Nanobody interface review: alphaproteobacterial DNA primase

The nanobody covers a surface of helices and loops on a DNA primase from Alphaproteobacteria, where aromatic and aliphatic side chains lie among charged residues and exposed backbone. All structures and outcomes here are computed, so each verdict reflects a predicted interface and not a measured affinity.

Target sequence: MTSSAGGRRIAFARIAAEARLYADVLVPRWLPDGSRAGDEWISLNPTRADGRRGSFKVNLATGRWSDFATGDAGGDLVSLAAYLFGLTQSAAALRIAEMLGRDPYE

Starting binder: QVQLVESGGGMVQPGGSLRLSCAASGFSIEDYRLSWVRRAPGKGPEWVSTIAIDGDTKNYADSVKGRFTISRDNAKNTLYLQMNSLKPEDTALYYCAALSIYESGYHWGQGTQVTVSS

Modelled complex:
């Protein structure tokens, strides 16, 4: 892979699909104060100082996530990482691809 | 070796100000979400403030909003908490915490004591 950052399109859908296969490792890593309830990871929202446990949920099978206290939500683990860490979608995707040992480009 | 070291705590009268620092070594803070957490005597941890990787997305506990300001200086590898209008209930051991997208769990400092009393 020889592309520059400015010339290649990031494979967002593929990276999200690949990340989802590792949700049971990635999500607890990013939300270490949470716990599992069935197919969900239940946590406080660490982007908010006043989050209550149970307000933030991530579905480990689908990668969908939401904060019932704020209405913030997203459909995949790329958007989750962007949200939790204050990254652009592109920066989150690149970092996830790196963690998974995958080429991030289409 | 990864290390976070807090400083700038001390004794201050109500209404006073302090600036806490958290210096990181052994890693670069630029890929970390950073937080200040405090533990008052006999109480559990309270998350006081967070600052995202972008340095612009900041959040505060209701008890400190308008009085405390979190900031980061990636070039100096340091996190800050400016504390103004201090109250006795702000008395606590203040820790910094760092969470990376790449690593499991938080890095924690040892804490710095803030005591607000007449």
């Amino acid at each position: 892979m020889t592309s520059s950052a400015g010339g290649r399109r990031i494979a967002f859908a593929r990276i999200a699909a690949e990340a989802r296969l590792y949700a049971d490792v990635l999500v607890p890593r990013w939300l270490p104060d949470g716990s599992r309830a069935g197919d969900e990871w239940i946590s406080l929202n660490p982007t908010r100082a006043d989050g209550r446990r149970g307000s933030f949920k991530v579905n480990l099978a689908t990668g969908r996530w939401s904060d019932f206290a704020t209405g913030d939500a997203g459909g995949d683990l790329v958007s989750l990482a962007a949200y939790l860490f204050g990254l652009t979608q592109s920066a989150a995707a690149l970092r996830i691809a790196e963690m998974l040992g995958r080429d991030p480009y289409e | 070796q990864v290390q976070l070291v807090e400083s700038g705590g001390g004794m201050v009268q109500p209404g006073g100000s302090l600036r806490l620092s958290c210096a990181a070594s052994g890693f670069s803070i630029e890929d970390y979400r950073l937080s200040w957490v405090r533990r008052a005597p006999g109480k559990g941890p309270e998350w006081v403030s967070t600052i995202a990787i972008d340095g612009d997305t900041k959040n505060y506990a209701d008890s400190v909003k308008g009085r405390f300001t979190i900031s980061r200086d990636n070039a100096k590898n340091t996190l800050y908490l400016q504390m103004n209008s201090l109250k006795p209930e702000d008395t606590a051991l203040y820790y910094c915490a760092a969470l990376s997208i790449y690593e499991s769990g938080y890095h924690w400092g040892q804490g710095t004591q803030v005591t607000v009393s007449s």

Numbering runs sequentially along each chain, without an antibody scheme. Initially, the binder's CDR3 lies against target W30, P32, F85 and the helix bearing R95, E98 and M99. CDR2 meets the target around T47 and G86, while CDR1 reaches target P46, L84 and R95. Each trial modifies the baseline, the best design so far.

1. For the D54T/Y102N variant, predicted binding strength shrinks sharply. In the baseline, binder D54 in CDR2 makes a backbone hydrogen bond with target G86, and Y102 in CDR3 rests against target R95, E98 and M99. The variant cannot be placed reliably. Losing the aromatic ring is a plausible cause, though neither swap is isolated, and both are dropped.

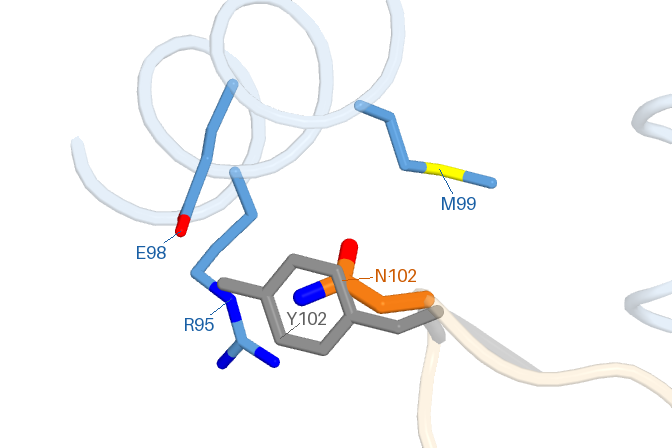
Y102N beside target R95, E98 and M99, with the old side chain gray, the new one orange and target residues blue. Each close-up shows one of several predicted models, with close polar atoms joined by dashes; the text goes by what most predictions agree on, which may be fewer bonds.

2. With R33L/Y102F applied, predicted binding is reduced. In CDR1, R33 contacts target P46 and hydrogen-bonds to the L84 backbone, whereas L33 meets target F85. Binder F102 retains the helix packing but loses hydrogen bonds to target E98 and R29, and binder Y106 loses its bond to target D33. The missing tyrosine hydroxyl may contribute. The baseline stands.

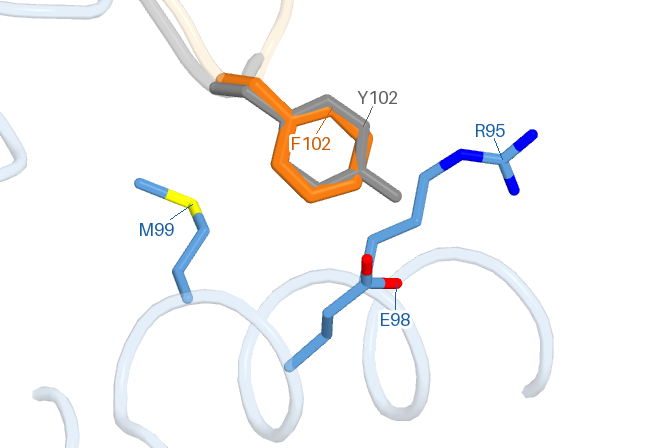
Y102F with target R95, E98 and M99.

3. The binder is changed by S100K/Y106F, and severe impairment of binding is predicted. In the baseline's CDR3, S100 grazes target F85, while Y106 lies on target P32 and hydrogen-bonds to D33. No dependable pose emerges, perhaps because lysine brings a long, charged side chain toward a nonpolar patch. Neither swap is kept.

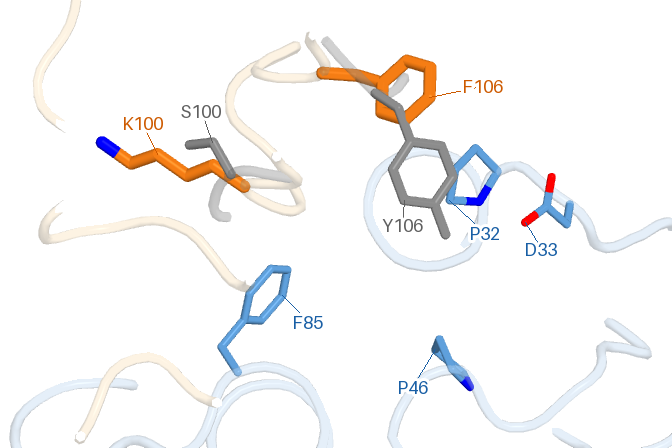
S100K/Y106F laid onto the baseline pose, with target P32, D33, P46 and F85.

4. For L99M/G105I, the computed binding outlook is negative. Binder L99 in CDR3 contacts both target P32 and F85, but methionine retains only P32. Binder G105 brushes target R29 and P32, while isoleucine finds no steady partner, and Y106's bond to target D33 disappears. Branched leucine may fill this space better, and the baseline is retained.

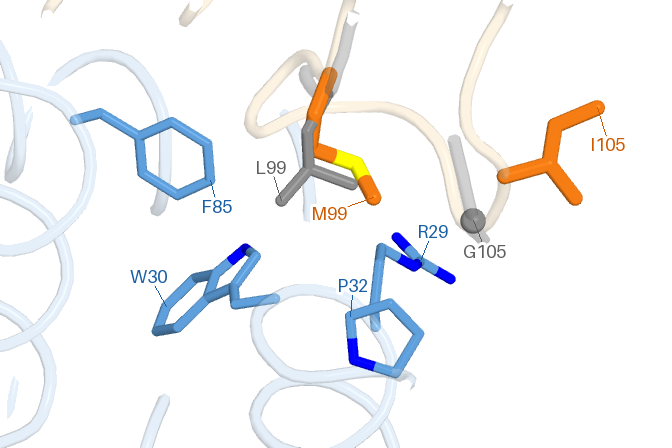
L99M/G105I with target R29, W30, P32 and F85.

5. For L99T/Y102A, modelled binding strength falls steeply. Both swaps shorten CDR3 side chains, one covering target P32 and F85 and the other target R95, E98 and M99. The variant has no trustworthy pose, plausibly because so much packing surface is removed, and it is discarded.

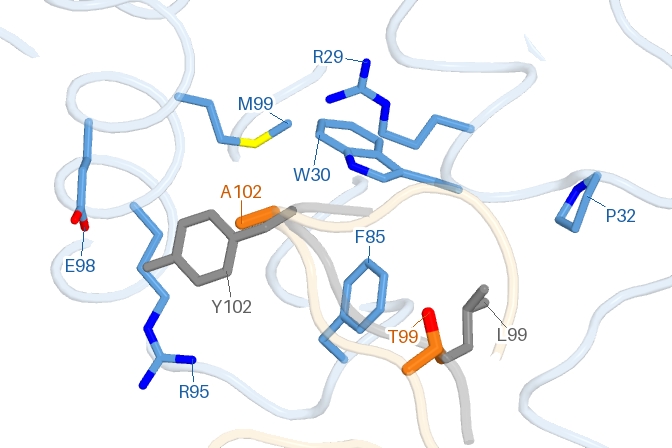
L99T/Y102A with target R29, W30, P32, F85, R95, E98 and M99.

6. With I53V/Y102H applied, binding is expected to be greatly reduced. V53 in CDR2 preserves the contacts with target F85 and L87. Binder H102 still lies on the helix but lacks the hydrogen bond to target E98. Binder L99 also leaves target P32, and Y106 loses its bond to target D33, suggesting that CDR3 sits less well overall. The baseline is unchanged.

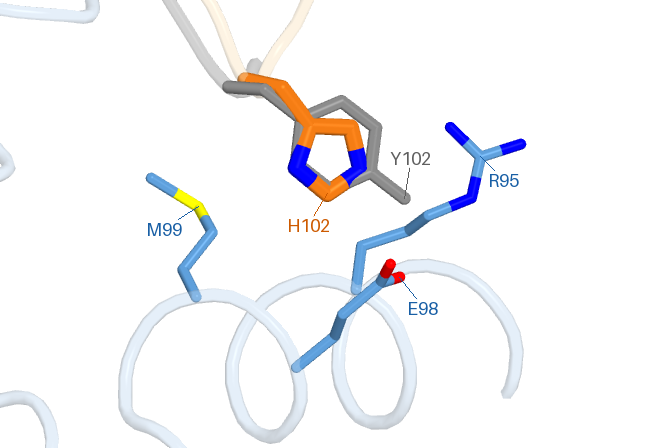
Y102H with target R95, E98 and M99.

7. The binder receives R33N/I53F, and a large predicted impairment follows. Asparagine lacks the reach with which R33 meets target P46 and L84, and phenylalanine may crowd the spot where I53 fits against target F85 and L87. Without a reliable pose, both explanations are tentative. The pair is dropped.

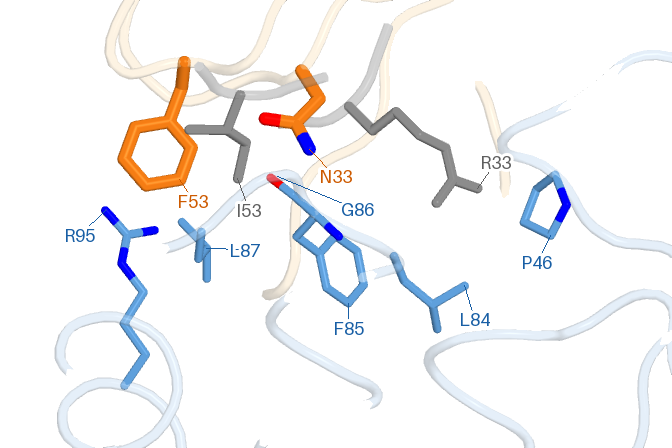
R33N/I53F with target P46, L84, F85, G86, L87 and R95.

8. For D31Q/A52G, the modelled binding outlook is neutral. In CDR1, D31's salt bridge with target R95 becomes a hydrogen bond from glutamine. Position 52 in CDR2 only skims target F85 and G86, before and after. A negative charge at binder position 31 thus appears dispensable, but the baseline stays.

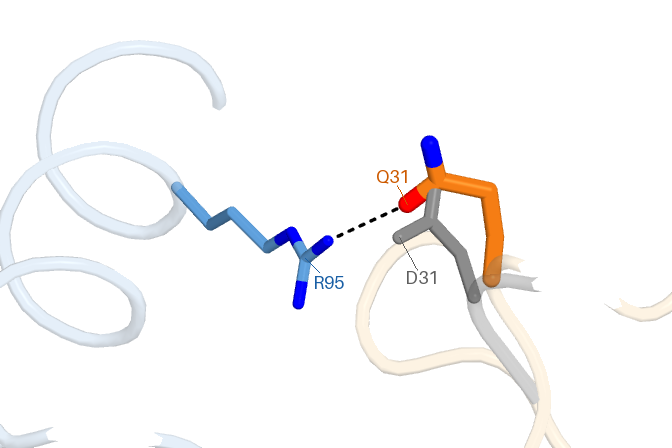
D31Q with target R95.

9. For the D31N/A52G variant, predicted binding strength grows. Binder N31 replaces the salt bridge to target R95 with a hydrogen bond, G52 remains marginal, and binder T50 gains a hydrogen bond to the target P46 backbone. Only residue 31 differs from trial 8, so the shorter amide seems to fit better, although A52G's contribution is unknown. This variant becomes the baseline.

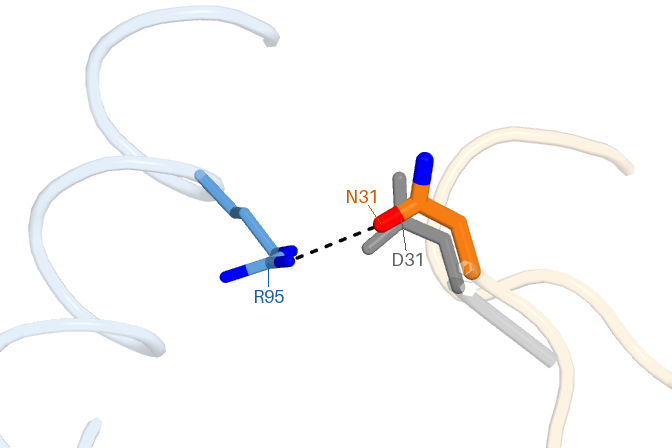
D31N with target R95.

10. With R33I/T50M applied, computed binding is much reduced. Binder I33 keeps contact with target F85 but gives up P46 and the L84 backbone bond. In CDR2, M50 leans on target T47 but lacks the hydroxyl that lets threonine bond to the backbone of target P46 and T47. These losses may outweigh a new contact between binder T57 and target G86. Neither swap is kept.

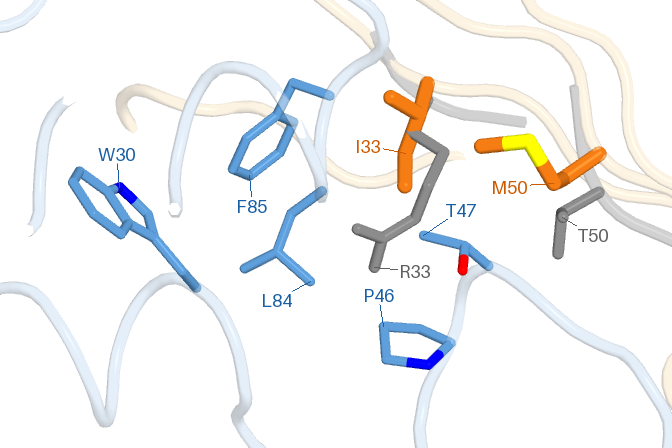
R33I/T50M with target W30, P46, T47, L84 and F85.

11. The binder is changed by I53L/D54N, and the predicted result is weaker binding. L53 reproduces isoleucine's contacts with target F85 and L87. N54 still hydrogen-bonds to target G86, but the backbone-to-backbone pairing and the packing there are lost. Binder D62 also approaches the like-charged target D50. A less snug CDR2 may be responsible, and the baseline holds.

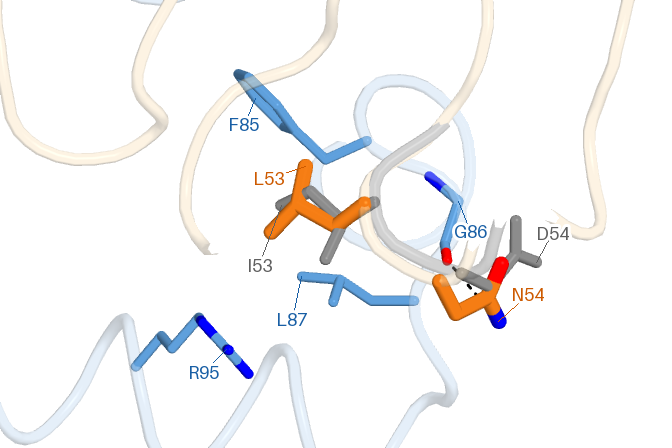
I53L/D54N with target F85, G86, L87 and R95.

12. For N59Y/Y106M, the predicted binding outlook is little changed. Y59 in CDR2 stays against target T47 but loses the hydrogen bond to its backbone and the contact with target R48. Binder M106 covers target P32 without bonding to D33. Neither hydrogen bond looks essential, but the swaps are not carried forward.

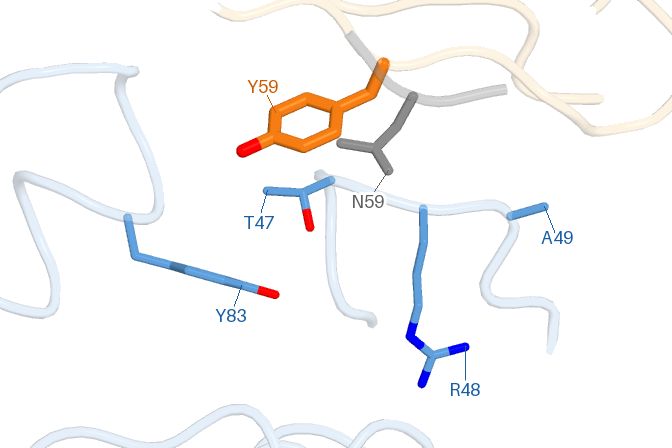
N59Y with target T47, R48, A49 and Y83.

13. For T50I/S104T, modelled binding strength declines. Binder I50 trades hydrogen bonds to the target P46 and T47 backbone for packing against A49, while position 104 in CDR3 still just grazes target R29. Binder R33 also loses target F85, and Y102 loses its bond to target R29. As in trial 10, exposed backbone seems to suit a small polar partner. The baseline remains.

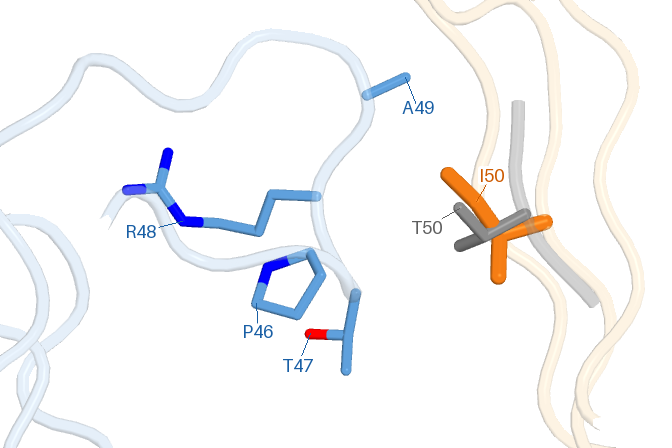
T50I with target P46, T47, R48 and A49.

14. With R33F/S104W applied, binding is predicted to be far weaker. Bulky rings replace the flexible arginine beside target P46, L84 and F85 and the small serine near target R29. Either could crowd the interface, but the pose is too uncertain to tell. Both are dropped.

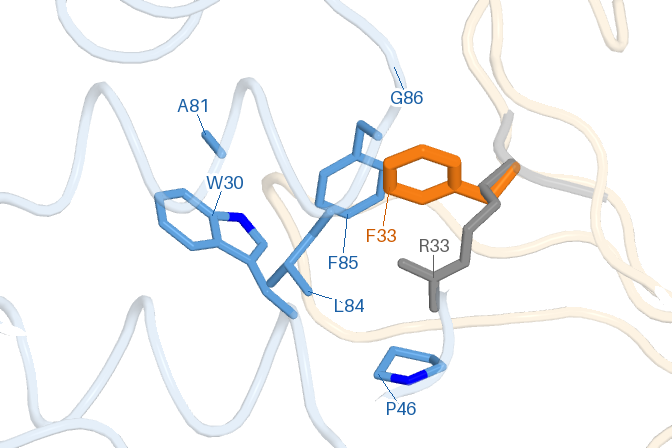
R33F laid onto the baseline pose, with target W30, P46, A81, L84, F85 and G86.

15. The binder takes N31D/Y102V, and computed binding is impaired. D31 restores the salt bridge with target R95. V102 keeps the backbone bond to target R29 and touches M99, but no longer reaches target R95 or E98. The salt bridge apparently cannot offset the reduced helix coverage, so the baseline stands.

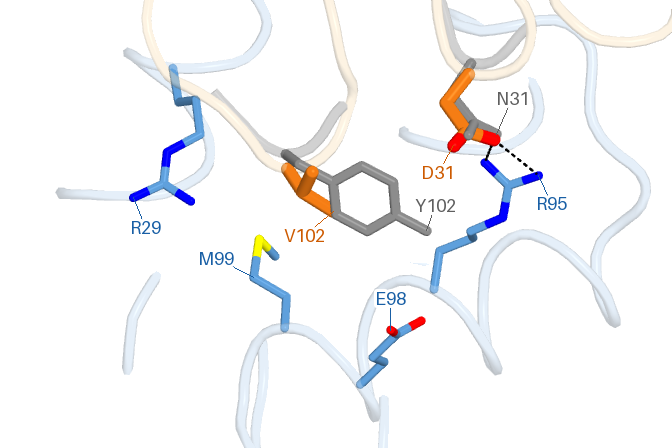
N31D/Y102V with target R29, R95, E98 and M99.

16. For N31Q/I101W, the modelled binding outlook is strongly negative. Q31 still hydrogen-bonds to target R95. In CDR3, W101 adds target A81, L87, I96 and M99 to isoleucine's packing partners, yet its backbone bond to target W30 vanishes, as does Y102's to target R29. The large ring may displace the loop, though trials 8 and 9 suggest glutamine also costs something. Neither swap is kept.

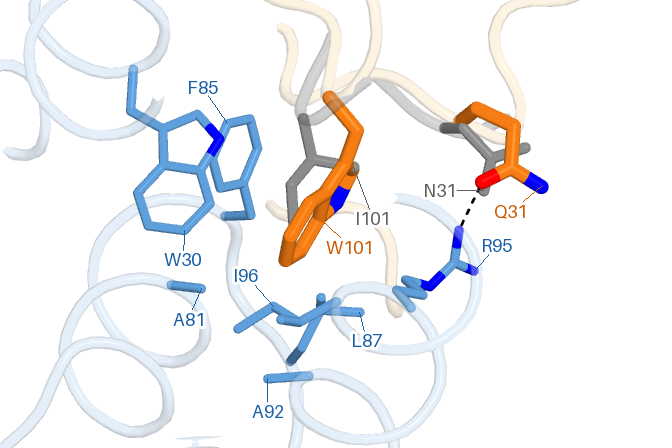
N31Q/I101W with target W30, A81, F85, L87, A92, R95 and I96.

17. For the Y32H/R33L variant, predicted binding strength rises. Position 32 in CDR1 has no steady target contact in either form. L33 packs against target P46 and F85, a nonpolar pair suited to leucine, and gives up the L84 bond. Binder T50 and T57 gain packing on target T47 and G86 respectively, while Y106 loses its bond to target D33. R33L also appears in the unfavorable trial 2, so context seems to matter, and the contacts do not reveal what H32 contributes. Both swaps are kept.

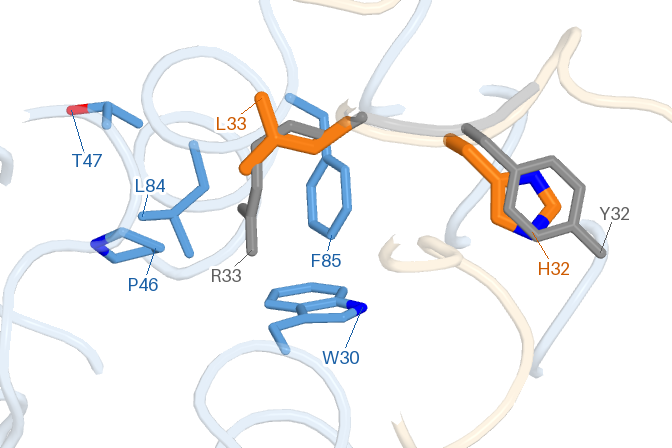
Y32H/R33L with target W30, P46, T47, L84 and F85.

The best design overall carries D31N/Y32H/R33L/A52G. It has a confidently modelled interface and is predicted to bind far better than the starting binder.

Final binder: QVQLVESGGGMVQPGGSLRLSCAASGFSIENHLLSWVRRAPGKGPEWVSTIGIDGDTKNYADSVKGRFTISRDNAKNTLYLQMNSLKPEDTALYYCAALSIYESGYHWGQGTQVTVSS

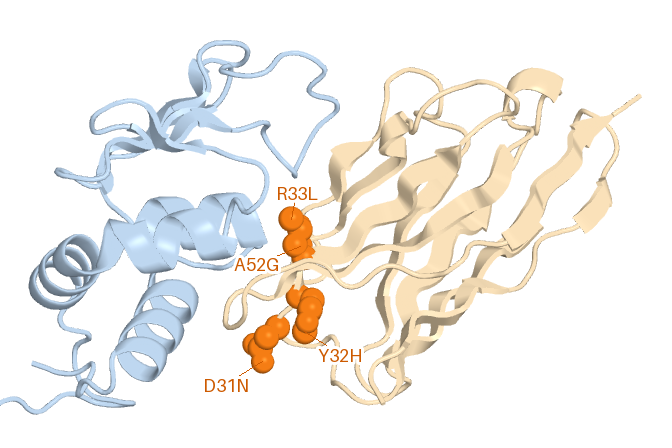
The final complex, with the target pale blue, the binder pale orange and side chains that differ from the start as orange spheres.

The predictions favor medium-sized aliphatic side chains around target F85, supplied by binder L33, I53, L99 and I101. They also favor tyrosine at binder position 102, where the ring covers the target helix and the hydroxyl can bond to E98. Small polar residues complete the interface: binder N31 facing target R95, T50 at the target P46 backbone, and D54 pairing its backbone with target G86. Binder positions 59 and 106 appear more tolerant.

Because the swaps come in pairs, advice on single positions is inferred. The predictions discourage large rings at binder positions 33, 53 and 101, larger nonpolar residues at 50, and every tested replacement of Y102. Above all, they favor packing that leaves the backbone hydrogen bonds of CDR2 and CDR3 intact.